# Tuning a nanobody against a Pirellulaceae hydrolase

The starting design was a 114-residue nanobody modelled against an alpha/beta fold hydrolase from Pirellulaceae. Every structure and effect described here came from comparing computer predictions, and none was measured. Residues are numbered sequentially along each chain, not by an antibody scheme.

Target: MPAPSSHALILIHGLAAHWLIMSPLARRLQKQFGRVINWSYSSLWSGIERHGQQMAEQLQRLDDDPAVERIDLITHSMGGIIARLALAARLPAKMGRMVMLAPPNTGSHVARSLAPILGRICPPLMQLSDVERSFVASLPATTAVEIGIIAARHDLLVAEPRTHLSTEKEHIILPGMHSSLLWRKETAEQAAAFLASGRFRQNA

Starting nanobody: QVQLQESGGGLVQAGGSLRLSCAASGSSSIFASMGWYRQAPGKQREFVAISFLTGTFYAGSVKGRFTISRDNAKNTVYLQMNSLEPEDTAVYYCNVALRGKQYWGQGTQVTVSA

The nanobody sat across two neighbouring patches. On the target's stretch from Glu132 to Pro140, binder Ala32 and Leu53 rested against Arg133, binder Arg99 against Glu132, and binder Phe52 against Phe135 and Leu139. Binder Ser33 hydrogen-bonded to the backbone of target Ser138, while binder Tyr37 and Ile50 flanked target Pro140. On an adjacent helix, target Leu85, Ala88 and Ala89 supported binder Phe47 and Phe57, and binder Gly60 formed a backbone hydrogen bond with Ala89.

Each round mutated the running best, initially this design.

## Round 1: Ile50Ser/Gly100Thr

With Ile50Ser/Gly100Thr, predicted affinity fell. Binder Ile50 had leaned on target Pro140, and binder Gly100 had only grazed target Ala137. The variant could not be placed reliably, so its contacts were unknown. Trading a hydrophobic side chain for a small polar one may have weakened the packing against proline, but either mutation could have been responsible.

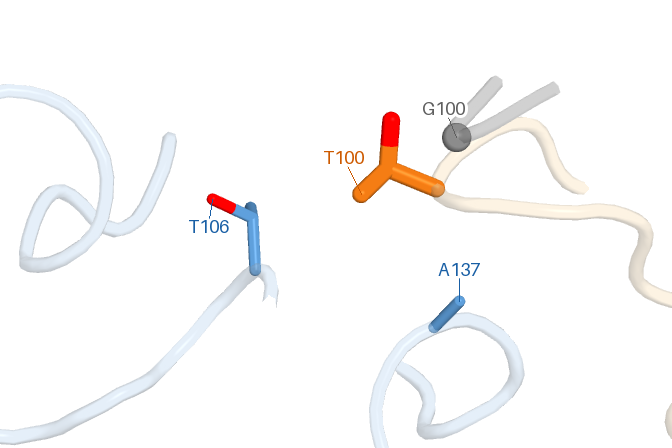
Gly100Thr near target Thr106 and Ala137, with the old side chain in gray, the new one in orange and target residues in blue. In every panel, a dashed line is a polar contact in that particular model; the discussion ignores those that don't recur across predictions.

## Round 2: Ser33Leu/Gly100Glu

Ser33Leu/Gly100Glu reduced predicted binding and left the binder's position uncertain. Leucine lacks the hydroxyl that suited binder Ser33 to the backbone of target Ser138, and it needs more room. Glutamate added charge near target Ala137. Both were plausible costs, and the starting design stayed.

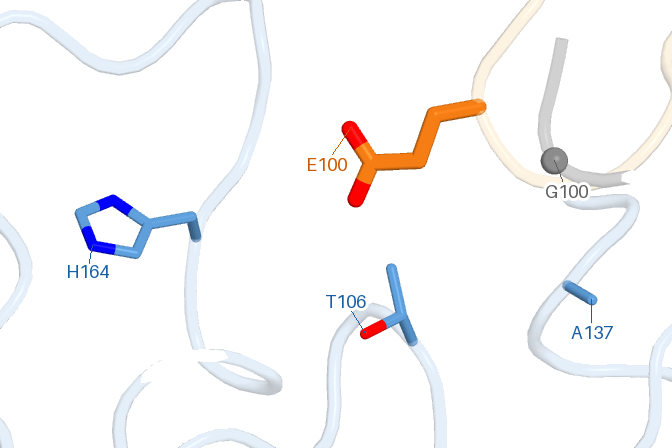
Gly100Glu near target Thr106, Ala137 and His164, with the variant laid onto the earlier pose.

## Round 3: Phe52Trp

In the Phe52Trp variant, modelled recognition of the target was better. The new CDR2 tryptophan kept phenylalanine's contacts with target Phe135 and Leu139, reached target Leu85, and hydrogen-bonded to target Ser138. Indole offers a broader ring and an NH donor, which probably suited this hydrophobic patch with its polar edge. The variant became the running best.

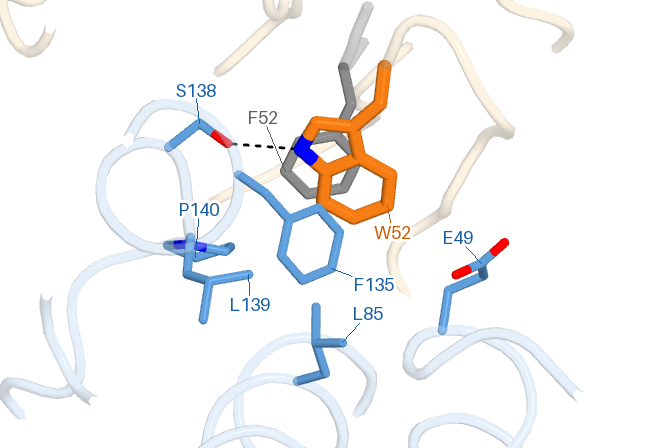
Phe52Trp among target Leu85, Phe135, Ser138 and Leu139.

## Round 4: Ser33Arg/Ala59Asp

The Ser33Arg/Ala59Asp variant was predicted to bind far less tightly than the running best. Binder Ser33 by now only brushed target Ser138, and binder Ala59 lay at the edge of target Ala88 and Ala89. No dependable pose emerged. Arginine may have crowded the interface, or aspartate may have been ill suited to the nonpolar alanines.

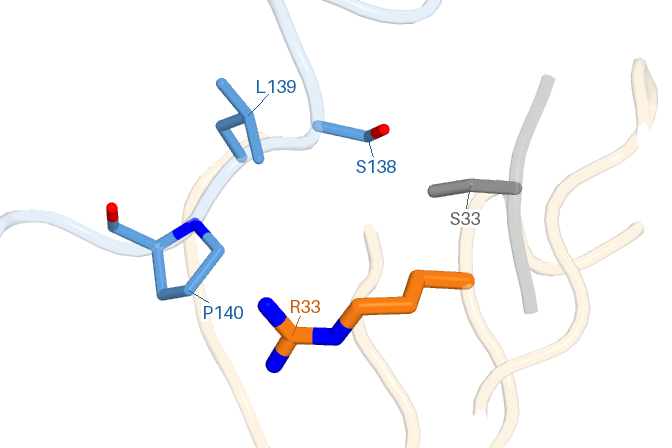
Ser33Arg beside target Ser138, Leu139 and Pro140.

## Round 5: Trp52Leu/Gly55Gln/Tyr58Thr

Carrying Trp52Leu/Gly55Gln/Tyr58Thr, the modelled complex appeared much less stable, and it had no settled arrangement. Binder Gly55 and Tyr58 had made only glancing contact with target Glu49 and Ala89, respectively. Leucine could supply neither tryptophan's broad ring nor its hydrogen bond to target Ser138, making it the likeliest cause, although all three mutations could have disturbed CDR2.

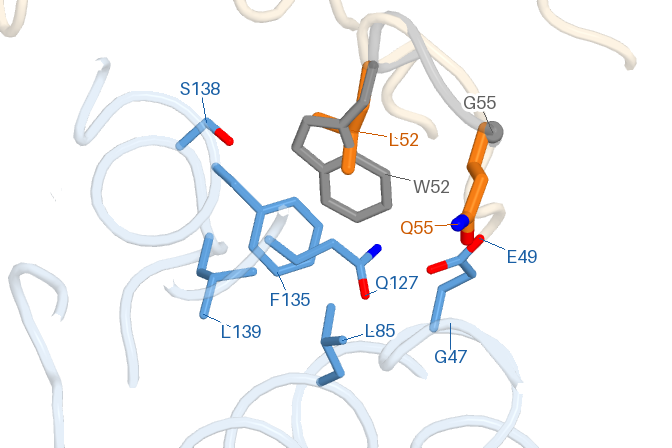
Trp52Leu and Gly55Gln near target Glu49, Leu85, Phe135 and Ser138, with the variant laid onto the earlier pose.

## Round 6: Ala32Tyr/Arg99Gly

With Ala32Tyr/Arg99Gly, predicted affinity rose. In CDR1, alanine had scarcely reached target Glu132 and Ser134, whereas tyrosine lay against target Arg133, Ser134 and Phe135. Its ring presumably covered surface that a methyl group could not. In CDR3, position 99 stayed only lightly engaged with target Glu132, with glycine also skimming Arg133. Binder Trp52 gained contact with target Glu49. The pair was carried forward, its individual contributions unresolved.

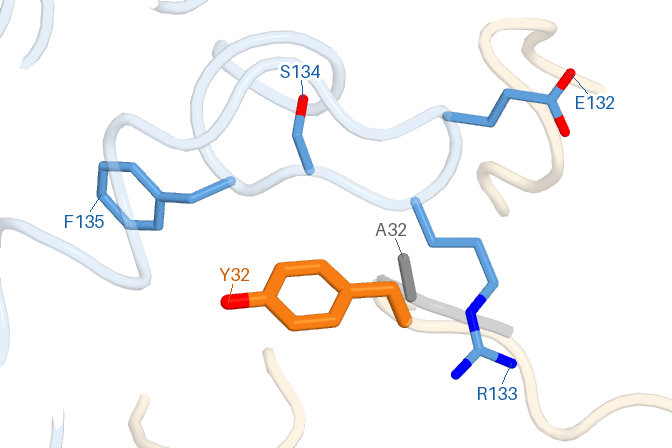
Ala32Tyr beside target Glu132, Arg133, Ser134 and Phe135.

## Round 7: Ile30Leu/Phe57Ile/Ala59Val

Ile30Leu/Phe57Ile/Ala59Val sharply reduced predicted binding, leaving no trustworthy pose. Binder Phe57 had spanned target Glu49, Gln53, Leu85 and Ala89, an area that isoleucine probably could not cover. Binder Ile30 had hydrogen-bonded to target Arg133 through its backbone, which leucine could in principle also do, and binder Ala59 had been peripheral. The lost ring was therefore the main suspect.

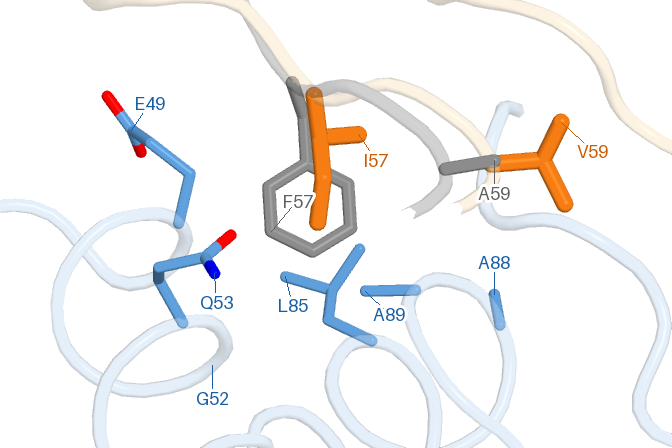
Phe57Ile and Ala59Val facing target Glu49, Gln53, Leu85, Ala88 and Ala89.

## Round 8: Trp52Phe/Gly99Arg

In the Trp52Phe/Gly99Arg variant, predicted recognition was poorer. Phenylalanine kept contact with target Phe135 but lost target Glu49 and the hydrogen bond to Ser138. Binder Phe57 also left Glu49, although binder Thr54 hydrogen-bonded to it. Binder Arg99 formed a salt bridge and a backbone hydrogen bond with target Glu132, yet these attractive contacts did not rescue the variant.

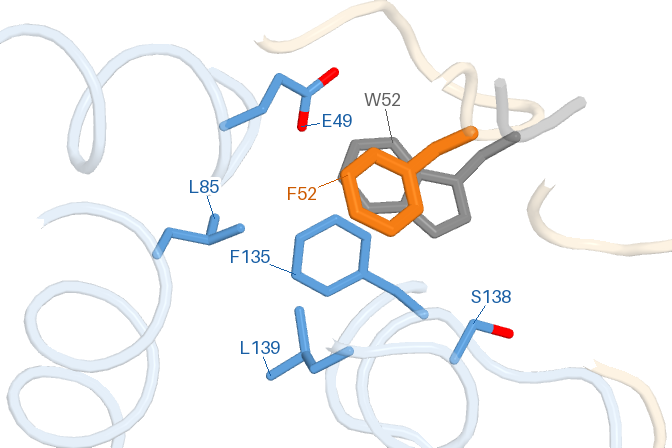
Trp52Phe near target Glu49, Leu85, Phe135, Ser138 and Leu139.

## Round 9: Tyr32Asn/Trp52Phe

The Tyr32Asn/Trp52Phe variant was expected to bind far more weakly than the running best. Asparagine hydrogen-bonded to the target backbone from Glu132 to Ser134 but gave up tyrosine's contact with target Phe135. Binder Phe52 nestled among target Leu85, Phe135, Ser138 and Leu139 without a hydrogen bond. Elsewhere, binder Thr54 and Ala97 gained contacts while Ile50 and Gln102 lost them. The new polar bonds apparently could not compensate for reduced aromatic surface.

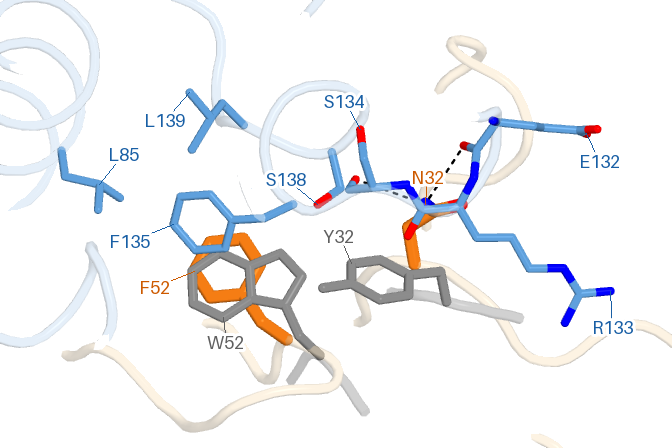
Tyr32Asn and Trp52Phe near target Leu85, Arg133, Phe135 and Ser138.

## Round 10: Ser33Glu/Phe57Leu/Gly99Val

Carrying Ser33Glu/Phe57Leu/Gly99Val, the predicted complex appeared far less stable and could not be modelled with confidence. As in round 7, an aliphatic residue replaced the ring lying over target Leu85 and Ala89. As in rounds 2 and 4, a larger residue replaced binder Ser33 beside target Ser138. Valine may also have restricted CDR3 near target Glu132. No single cause could be separated.

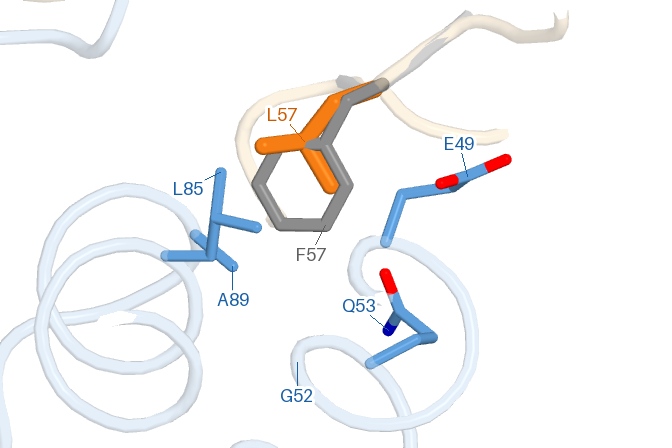
Phe57Leu near target Glu49, Gln53, Leu85 and Ala89, with the variant laid onto the earlier pose.

## Round 11: Tyr58Val/Ala59Val/Gly99Arg

With Tyr58Val/Ala59Val/Gly99Arg, computed affinity dropped. Binder Val59 pressed more closely on target Ala89, and binder Arg99 rested on target Glu132. However, position 58 lost its faint touch on Ala89, and binder Lys63 came away from target Gln53. These modest shifts did not clearly explain the decline.

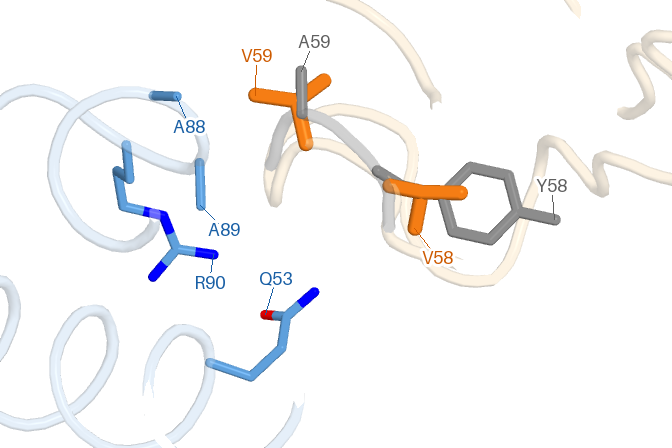
Tyr58Val and Ala59Val near target Gln53, Ala88, Ala89 and Arg90.

## Round 12: Tyr32Ser/Trp52Thr/Gly99Arg

Tyr32Ser/Trp52Thr/Gly99Arg weakened predicted binding. Binder Ser32 merely grazed target Ser134, and binder Arg99 found no steady partner. Binder Thr52 still touched target Phe135 and, along with Thr54, hydrogen-bonded to target Glu49, but binder positions 50 and 52 both lost their hold on target Ser138. Small polar residues again seemed poor substitutes for the rings.

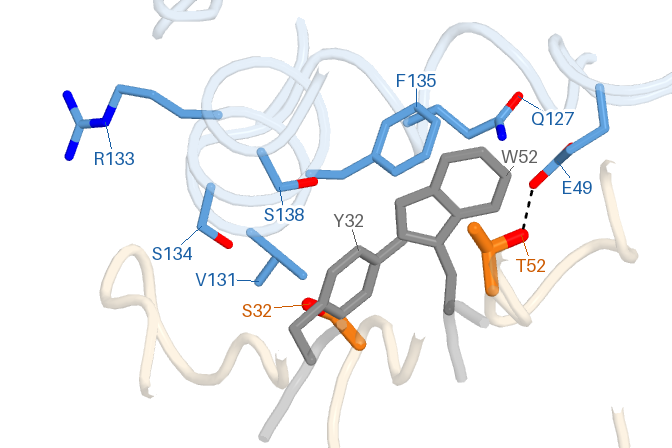
Tyr32Ser and Trp52Thr near target Glu49, Ser134, Phe135 and Ser138.

## Round 13: Ala59Ser

In the Ala59Ser variant, predicted recognition was essentially unchanged. Serine, like alanine, only skirted target Ala88 and Ala89, so its hydroxyl probably had little to gain or disturb. The running best kept alanine.

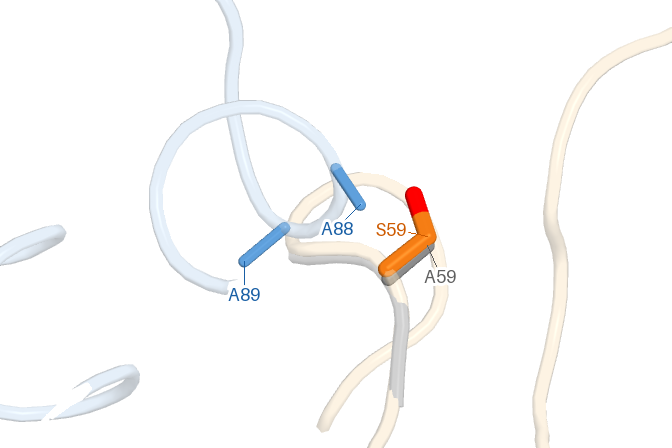
Ala59Ser beside target Ala88 and Ala89.

## Round 14: Ser33Gly/Leu98Ile

The Ser33Gly/Leu98Ile variant was predicted to bind more tightly and became the running best. Binder Leu98 had hardly reached target Arg133, whereas isoleucine settled against both Glu132 and Arg133. Binder Gly33 remained lightly in touch with target Ser138.

Binder Ser27 and the Ser29 backbone gained hydrogen bonds to target Arg133, and binder Tyr37 gained one to the backbone of target Ala141. Binder Ile50, Lys63 and Gln102 lost contacts. Together, the smaller residue and the altered branching may have reseated the loops around Arg133.

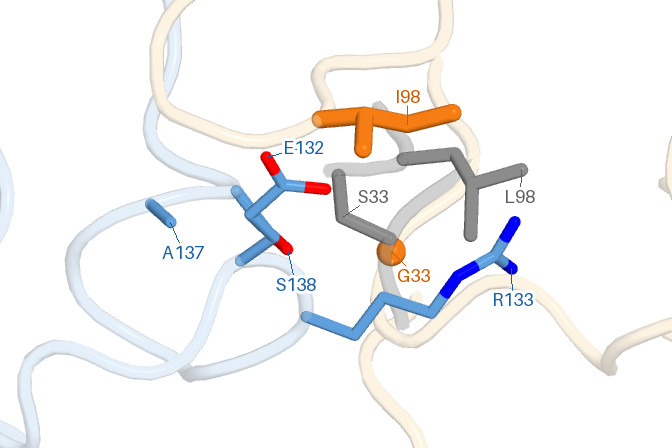
Ser33Gly and Leu98Ile near target Glu132, Arg133 and Ser138, with the old binder laid onto the new pose.

## Round 15: Ser28Glu/Ala59Leu/Gly100Lys

Carrying Ser28Glu/Ala59Leu/Gly100Lys, the modelled complex appeared more stable, and all three mutations were kept. Binder position 28 had no steady contact before or after, and Leu59 still only brushed target Ala88 and Ala89. Binder Lys100 exchanged glycine's backbone hydrogen bond with target Ala137 for a light touch on Thr106. Binder Ile50 regained target Ser138, while Tyr32, Tyr37 and Ala97 each gave up an interaction. The contacts did not account for the gain.

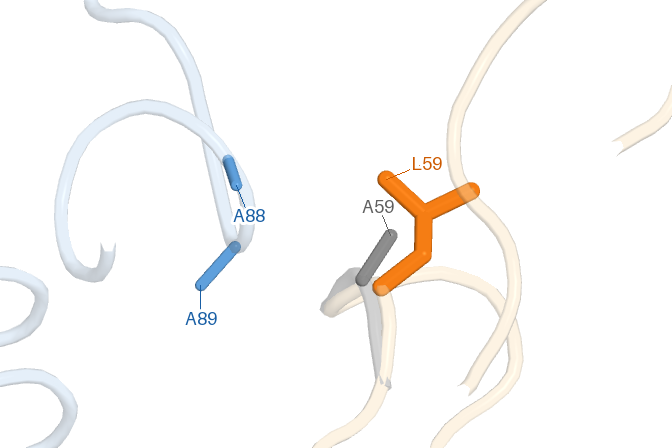
Ala59Leu beside target Ala88 and Ala89.

## The resulting design

The best design overall carried Ser28Glu/Ala32Tyr/Ser33Gly/Phe52Trp/Ala59Leu/Leu98Ile/Arg99Gly/Gly100Lys. Its interface was confidently modelled, and its predicted binding far exceeded that of the start.

Final nanobody: QVQLQESGGGLVQAGGSLRLSCAASGSESIFYGMGWYRQAPGKQREFVAISWLTGTFYLGSVKGRFTISRDNAKNTVYLQMNSLEPEDTAVYYCNVAIGKKQYWGQGTQVTVSA

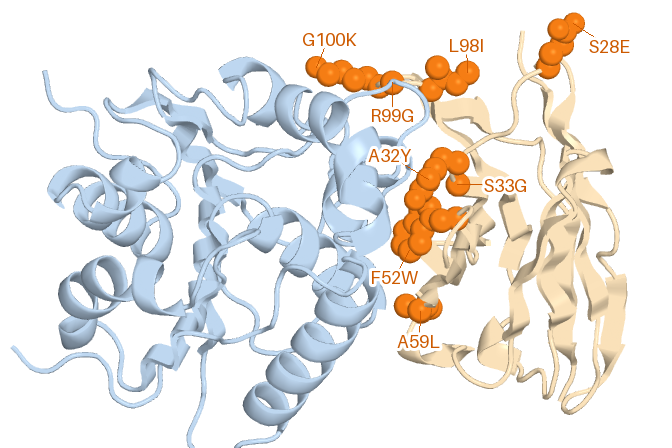
The final complex, with the target in pale blue, the binder in pale orange and side chains that differ from the start as orange spheres.

## What this target wants from a binder

The predictions favored three aromatic anchors on the binder. Trp52, the only substitution shown to help by itself, covered target Glu49, Leu85 and Phe135 and hydrogen-bonded to Ser138. Tyr32 lay on target Ser134 and Phe135, and Phe57 spanned the helical surface from target Glu49 and Gln53 to Leu85 and Ala89.

Around these, the models favored enclosing target Arg133 with hydrogen bonds from binder Ser27 and Ser29 and packing from Phe31 and Ile98. Binder Gly60 and Gly99 made backbone hydrogen bonds with target Ala89 and Glu132, respectively, while binder Phe47 and Ile50 supplied hydrophobic support. Binder position 59 tolerated serine and leucine.

The predictions argued against shrinking the anchors, enlarging position 33, or restoring Arg99, although those changes were always tested in combination. Extra hydrogen bonds or a salt bridge did not make up for lost aromatic packing.